Interviewer: The target is PqqD, the pyrroloquinoline quinone biosynthesis peptide chaperone from Pseudomonadota: MIDDSVPCLPRGTRLHHDRVRDTMVLLVPERALLLDETGNAILREVDGRSTVNTIAARLAERYGAPEAAVMSDVRDFLGGLVAQRLVDYR

The starting nanobody, numbered sequentially along the chain, is: QVQLVESGGGLVQAGGSLRLSCGASGTIYSINGMGWYRQASGKQRELVASITSGGSTDYADSVKGRFTISRDNAKNTVYLQMNSLKPEDTAVYYCKARLFDDIGLLKYWGQGTQVTVSS

Backbone model:
Amino acid sequence: MIDDSVPCLPRGTRLHHDRVRDTMVLLVPERALLLDETGNAILREVDGRSTVNTIAARLAERYGAPEAAVMSDVRDFLGGLVAQRLVDYR
Amino acid sequence: QVQLVESGGGLVQAGGSLRLSCGASGTIYSINGMGWYRQASGKQRELVASITSGGSTDYADSVKGRFTISRDNAKNTVYLQMNSLKPEDTAVYYCKARLFDDIGLLKYWGQGTQVTVSS
Repeated sequence: MIDDSVPCLPRGTRLHHDRVRDTMVLLVPERALLLDETGNAILREVDGRSTVNTIAARLAERYGAPEAAVMSDVRDFLGGLVAQRLVDYR
Repeated sequence: QVQLVESGGGLVQAGGSLRLSCGASGTIYSINGMGWYRQASGKQRELVASITSGGSTDYADSVKGRFTISRDNAKNTVYLQMNSLKPEDTAVYYCKARLFDDIGLLKYWGQGTQVTVSS
């Protein structure tokens, strides 16, 4: 289950604060990918130790949001980056 | 640019059925997840059902057994089959997609479709 997986950023991929846009972008070998607010919040929790479940629970508590909705978006966002090989599961 | 368009809402009597559709159009590299949310007047928007690219589904407890989410990947379309409708299901229903396009991996919303269930 993806929910018990631990996401991590592989080499050559990092979170960067774009001062021109005043937002976070994901820097990858070929380009910068724009993040929305929730995508940025999710990636800031990617520490190579926390499961998808744990990340969703932290974000739901921090933002006072329903955990089911947060979990759905976390799964979709991280799963998409894994499919593009921009995030790995341990 | 990506656009989500919902259809299939309307007025229905309690116990009836509706099928919502949501099509995604534009330059789309992949769709990672799609879902349906609803917002009743004066309430927060809530998750109703979600479906991953691999076909895994999740439902709000209040709709389990009555609603079924499905997707057609060839058409970039998600459906919500709503059976045994109750007045409490009355809301604006919004389609949501998290998808990879030429900008990034962003979340998109439709404009919503009204579902009204009369007693």

Designer: Every structure and outcome here is a computer prediction, with no lab measurement behind it.

Interviewer: How would you describe the impact of R98F and G104T on binding?

Designer: Strongly negative, most likely. In CDR3, the binder's R98 forms salt bridges with the target's D36 and D73, hydrogen-bonds to T38 and rests against D76 and F77. Phenylalanine offers this acidic patch no charge, while threonine adds bulk where G104 grazes the target's L33 and L34. No reliable pose emerges, so the starting design stays.

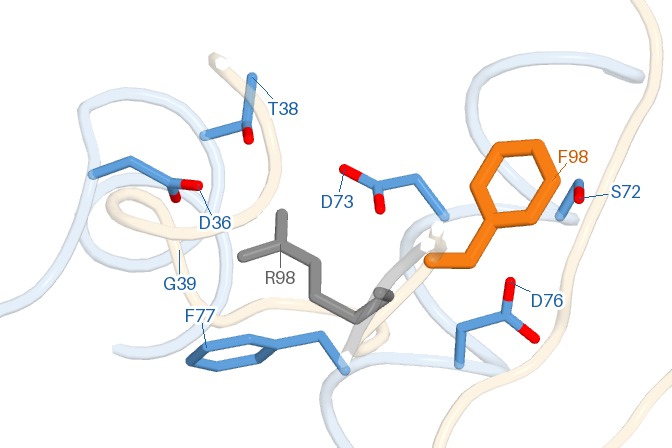
R98F overlaid on the earlier pose near target D36, T38 and D73, with the old side chain gray, the new one orange and target residues blue. The close-ups each come from a single predicted structure, whose polar contacts are dashed; some don't hold up in repeat predictions, and the text doesn't count them.

Interviewer: Should I expect Y29D and N32L to boost binding?

Designer: Yes, a boost is predicted. Both are in CDR1. Position 29 has no lasting target contact either way, while L32 lies against the target's G80 as asparagine did. A nonpolar side chain may suit that exposed stretch of helix better. The binder's L105 also leaves G80 and gains a backbone hydrogen bond with the target's L34. The two substitutions share the credit, and this becomes the best design so far.

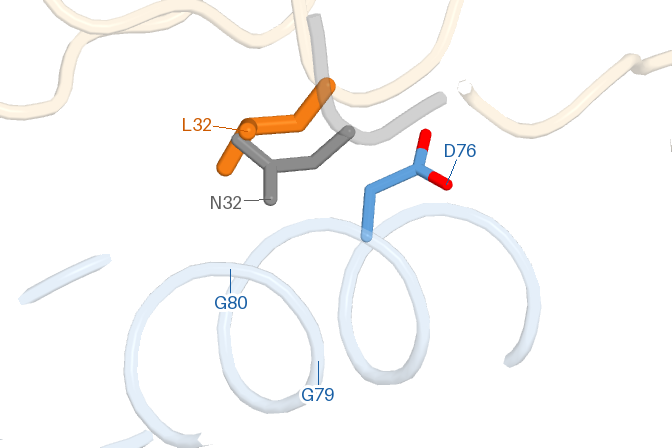
N32L beside target D76, G79 and G80.

Interviewer: If T52L and I103D go in next, what happens to binding?

Designer: Predicted binding drops sharply, so neither is kept. In CDR2, L52 reaches the target's D76 and G79, where threonine only brushed D76. In CDR3, D103 still touches the target's L34 but loses isoleucine's backbone hydrogen bond to it, and puts a charge against a greasy side chain. A few contacts appear elsewhere, but the binder's R98 lets go of T38 and D76.

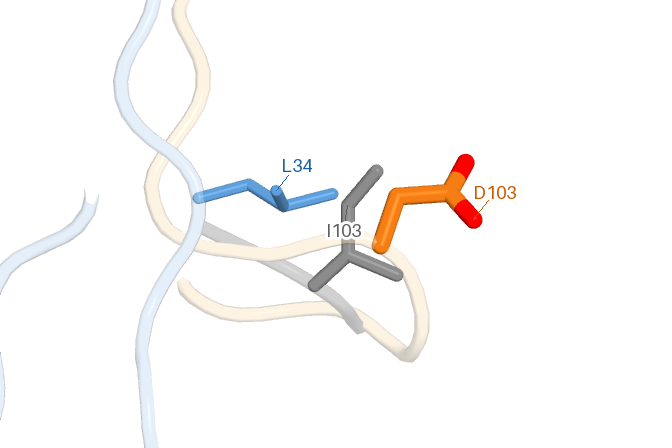
I103D beside target L34.

Interviewer: Would R98F and G104T hurt binding now that Y29D and N32L are in?

Designer: Yes, they're predicted to hurt badly, again leaving no dependable pose. The binder's R98 still pairs with the target's D36 and D73, and G104 still sits close to its strand. The CDR1 changes don't appear to compensate for disturbing them.

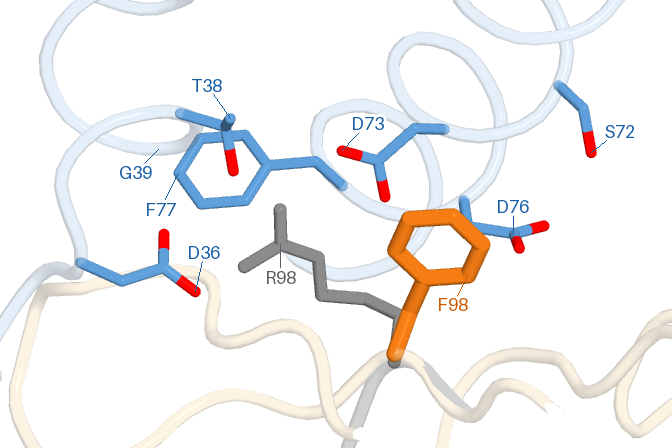
R98F overlaid on the earlier pose near target D36, D73 and F77.

Interviewer: What impact would F100K and L106K have?

Designer: A very negative one, most likely. In CDR3, F100 lies against the target's G80 and Q84, and L106 against its L35 and D36. Lysine might seem suited to D36, but the pair swaps two hydrophobic side chains for flexible charges, which are costly to bury. The complex can't be placed with confidence.

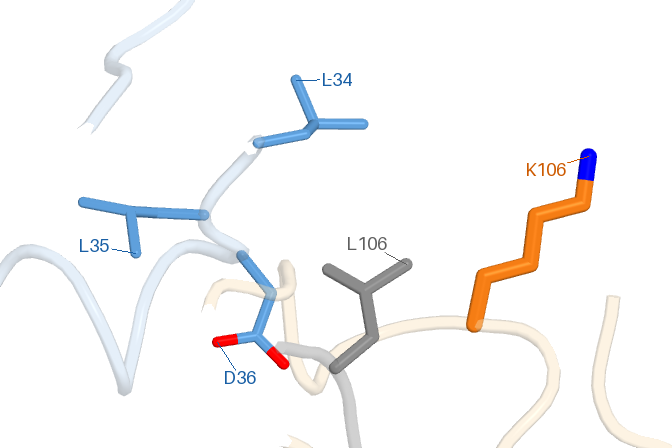
L106K overlaid on the earlier pose near target L34, L35 and D36.

Interviewer: Should I expect a boost from S30L and K107S?

Designer: No, expect a steep decline, with no trustworthy pose. S30 in CDR1 has no regular target contact to lose. K107 in CDR3 makes a backbone hydrogen bond to the target's D36 and a salt bridge with D73. Serine can't replace that bridge, which may matter in this arrangement.

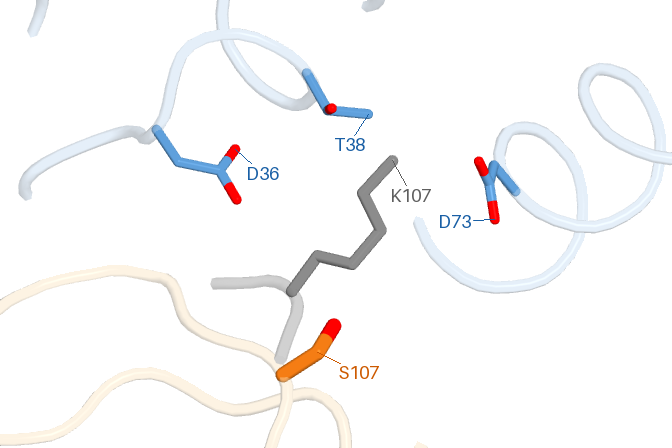
K107S near target D36, T38 and D73.

Interviewer: What happens with I103D and G104T together?

Designer: Binding is predicted to decrease. D103 keeps the backbone hydrogen bond to the target's L34, touches L33 and gains a salt bridge with R31, while T104 takes over the packing against L34. But the pose shifts: the binder's framework L47 leaves the target's A68 and A69, and K96 loses its bridge to D73. The local gains apparently don't cover the losses, and the best design so far stands.

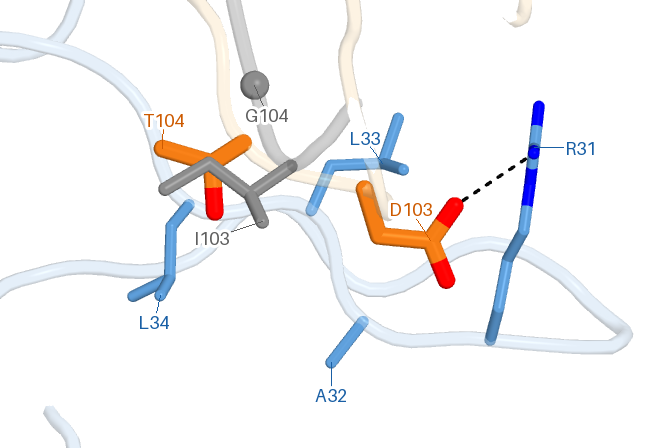
I103D and G104T beside target R31, L33 and L34.

Interviewer: Would combining R98F with I103D hurt?

Designer: Yes, severely, according to the prediction, and no clear pose survives. The binder loses the arginine that pairs with the target's D36 and D73, along with the isoleucine against L34. It also becomes more negative opposite an acidic surface, which plausibly adds to the damage.

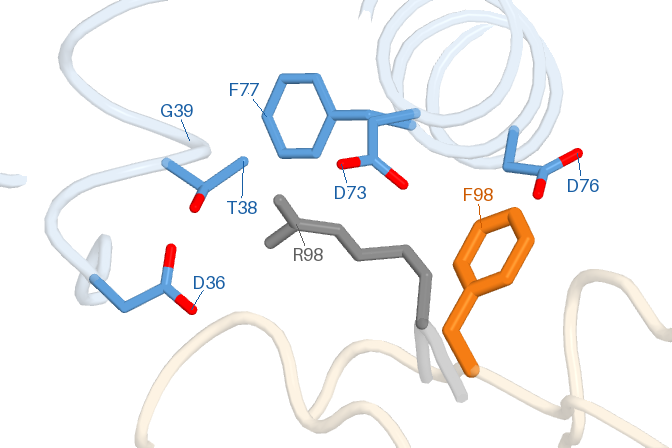
R98F near target D36, D73, D76 and F77.

Interviewer: How would you describe the effect of R98S and G104W?

Designer: Heavily negative, most likely. Serine is polar but too short and uncharged to reproduce the binder's R98 links to the target's D36 and D73. Tryptophan puts the largest side chain where glycine had none, beside the target's L33 and L34. With no convincing pose, I can't separate lost charge from possible crowding.

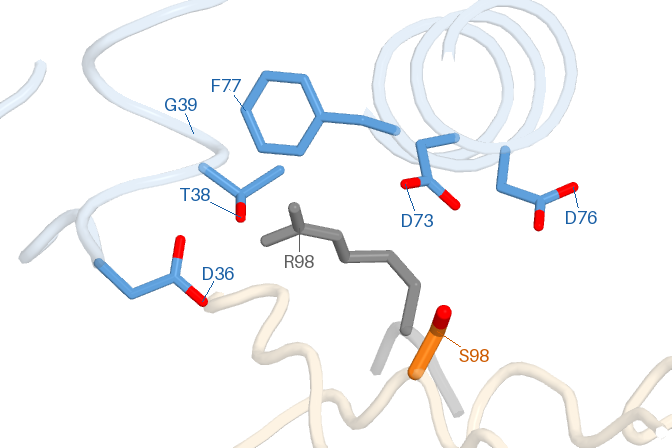
R98S near target D36, T38 and D73.

Interviewer: Should G33L and L105S improve binding?

Designer: No, expect a large decline and no settled pose. The binder's L105 nestles against the target's F77 and L81 while its backbone bonds to L34. Serine could keep the backbone bond but would give up the hydrophobic contact. In CDR1, G33 just skims the target's D76, so leucine may not fit there.

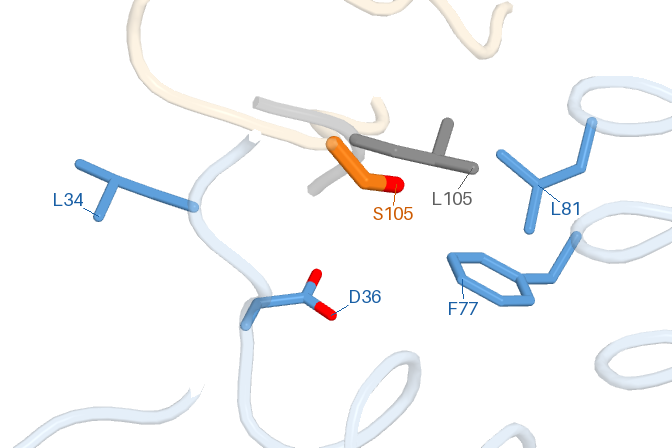
L105S near target L34, F77 and L81.

Interviewer: Suppose F100T and G104I go in. What happens?

Designer: Predicted binding falls a long way, and the pose becomes uncertain. Threonine has much less surface than the binder's F100 to lay over the target's G80 and Q84. Isoleucine at 104 could in principle meet the target's L34, but a branched residue also restricts a loop that may need glycine's freedom.

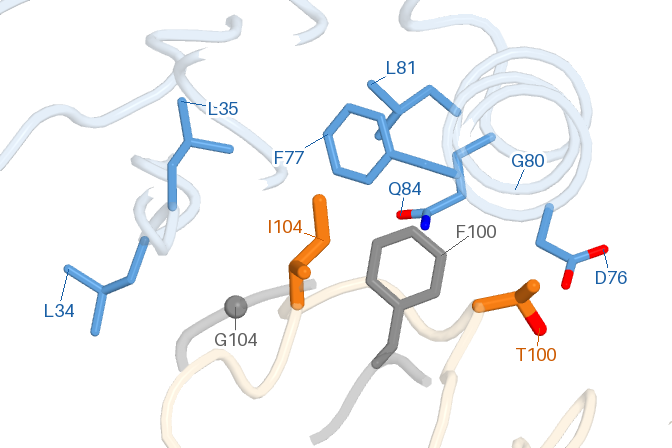
G104I and F100T near target L34, G80 and Q84.

Interviewer: Would G33I and F100Y hurt?

Designer: Yes, they're predicted to hurt a great deal, with no credible pose left. Tyrosine only adds a hydroxyl to the ring facing the target's G80 and Q84, whereas isoleucine adds a whole side chain next to D76. Crowding at binder position 33 would fit the G33L result too, but neither substitution appears alone.

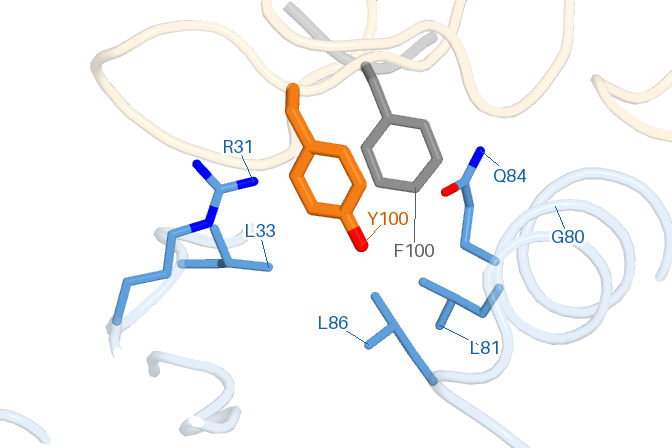
F100Y near target G80, L81 and Q84.

Interviewer: What is the impact of K96T and G104I?

Designer: Most likely a large loss. At the base of CDR3, K96 forms salt bridges with the target's D73 and D76. Threonine can make neither, and the glycine beside the target's L34 is replaced as well. No firm pose remains to show which matters more.

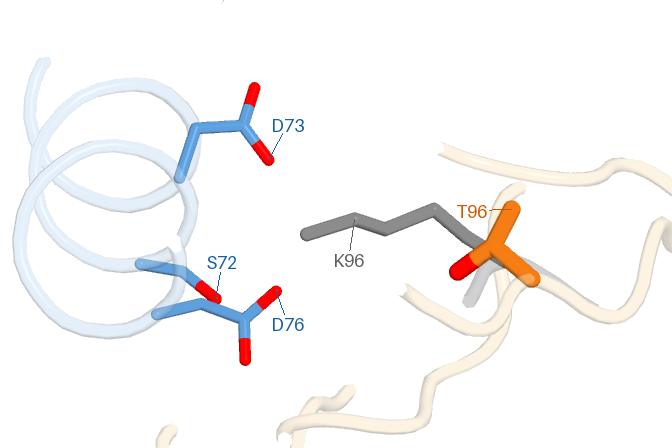
K96T near target S72, D73 and D76.

Interviewer: Can I expect a boost from F100D and I103T?

Designer: No, expect a major decline, without a believable pose. Aspartate replaces the ring against the target's G80 and Q84, and threonine reduces the nonpolar surface against L34. Both make CDR3 more polar where it seems to rely on packing.

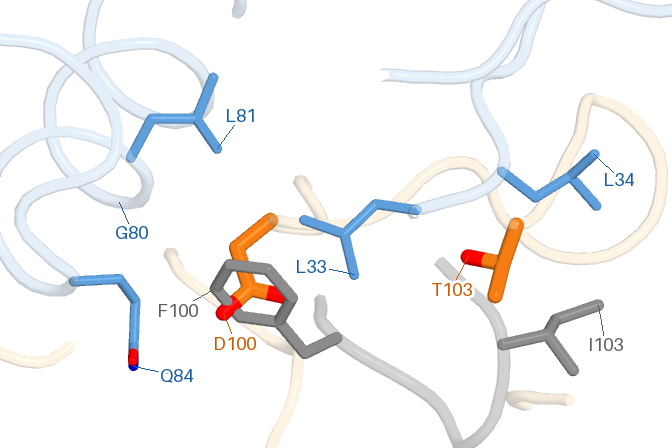
I103T and F100D overlaid on the earlier pose near target L34, G80 and Q84.

Interviewer: What happens to binding with S30L and L106G?

Designer: It's predicted to increase, making this the best design so far. L30 reaches the target's Q84, which serine didn't hold. G106 gives up leucine's packing on the target's L35 and D36, and the pose shifts. The binder's D29 now pairs with the target's R31, its I31 backbone bonds to Q84, and its L32 meets F77. Meanwhile L47 leaves the target's A68 and A69, and K96 loses D76. Glycine may let CDR3 settle differently as CDR1 engages, though the credit belongs to the pair.

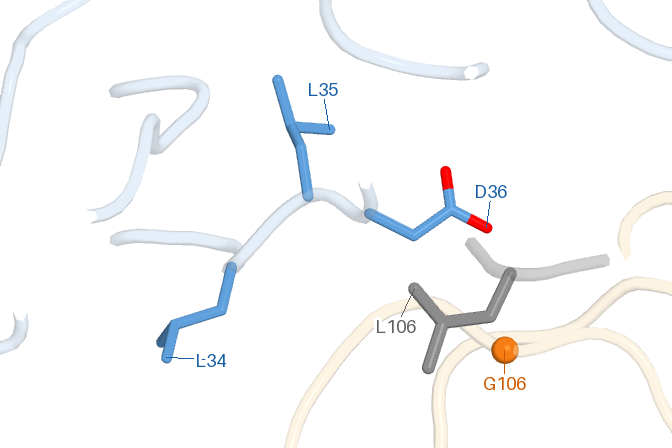
L106G beside target L34, L35 and D36.

Interviewer: Would adding S56D and K107S hurt?

Designer: No, they should help, by the prediction, and both are carried forward. D56 in CDR2 only brushes the target's I2, where serine had no stable contact. S107 makes no lasting contact, and the binder's R98 comes off F77, so the contacts don't explain the gain. They do suggest why K107S is tolerable now: in the shifted pose, the lysine has already lost its bridge to the target's D73 and merely grazes D36 and T38.

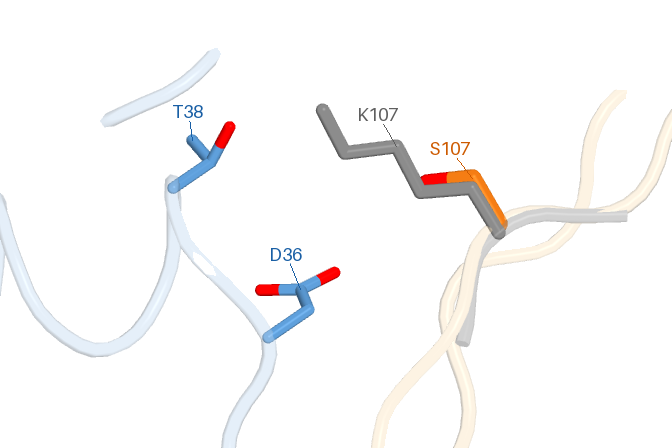
K107S near target D36 and T38.

Interviewer: How would you describe the impact of D29T and R98F?

Designer: Sharply negative, most likely, and the pose can't be trusted. Each removes a salt bridge: the binder's D29 with the target's R31, and the binder's R98 with the target's D36. Neutral replacements leave both target charges without those partners.

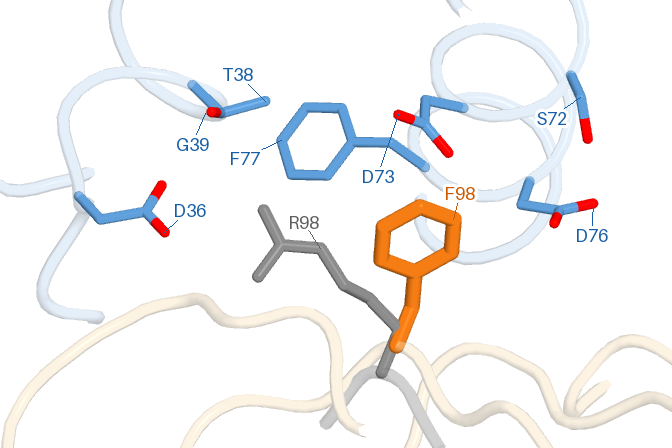
R98F near target D36, T38 and F77.

Interviewer: Should I expect R98Y and G104N to boost binding?

Designer: No, expect a decline, though a pose does hold. Y98 hydrogen-bonds to the target's D36 and lies against D36 and F77. N104 makes fuller contact with the target's L34 than glycine did, and the binder's I103 gains packing and a backbone bond there. But the binder's L32 leaves F77, and a neutral hydrogen bond may be a poor substitute for arginine's salt bridge. Neither substitution is kept.

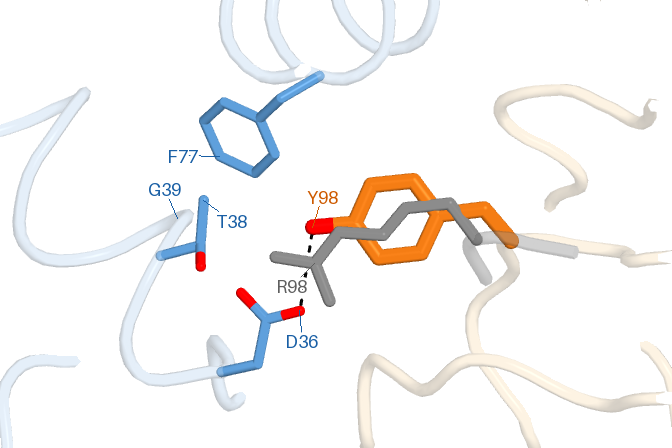
R98Y near target D36, T38 and F77.

Interviewer: Which design comes out best overall?

Designer: The one carrying Y29D, S30L, N32L, S56D, L106G and K107S. It is predicted to bind far better than the start, with a confidently modelled interface.

Its sequence is: QVQLVESGGGLVQAGGSLRLSCGASGTIDLILGMGWYRQASGKQRELVASITSGGDTDYADSVKGRFTISRDNAKNTVYLQMNSLKPEDTAVYYCKARLFDDIGLGSYWGQGTQVTVSS

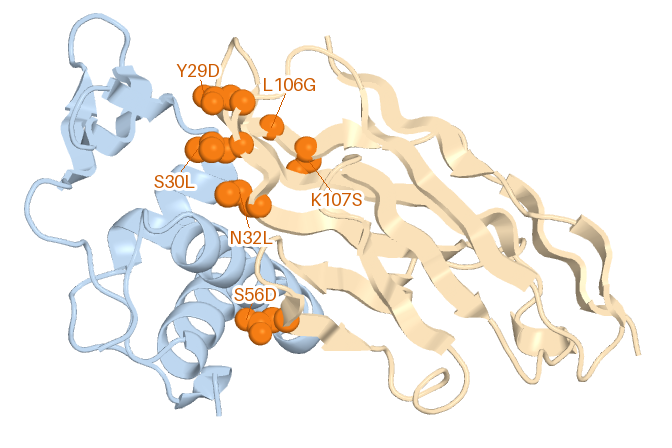
The whole final complex, with the target pale blue, the binder pale orange and side chains that differ from the start as orange spheres.

Interviewer: So what does this target want from a binder?

Designer: The predictions favor a hydrophobic center with matched charges around it. The binder's L32, F100 and L105 together cover the target's L33, L35, F77, G80 and L81, while L30 rests on Q84 and T52 on G79. Backbone hydrogen bonds run from the binder's L105 to the target's L34, and from I31 to Q84.

For charges, they favor arginine at binder position 98 facing the target's D36, and acidic residues at 29 and 58 facing R31 and R75, although D58 also sits near the like-charged D76. The binder's S50 gives D76 a hydrogen bond. Small residues suit 106 and 107 in the final pose.

They disfavor removing R98, making 100, 103 or 105 more polar, and enlarging G33 or G104. Those substitutions all come in pairs, so the individual blame is inferred. Extra contacts alone don't guarantee a better prediction, and a substitution that accompanies a loss in one pose can be part of a gain in another.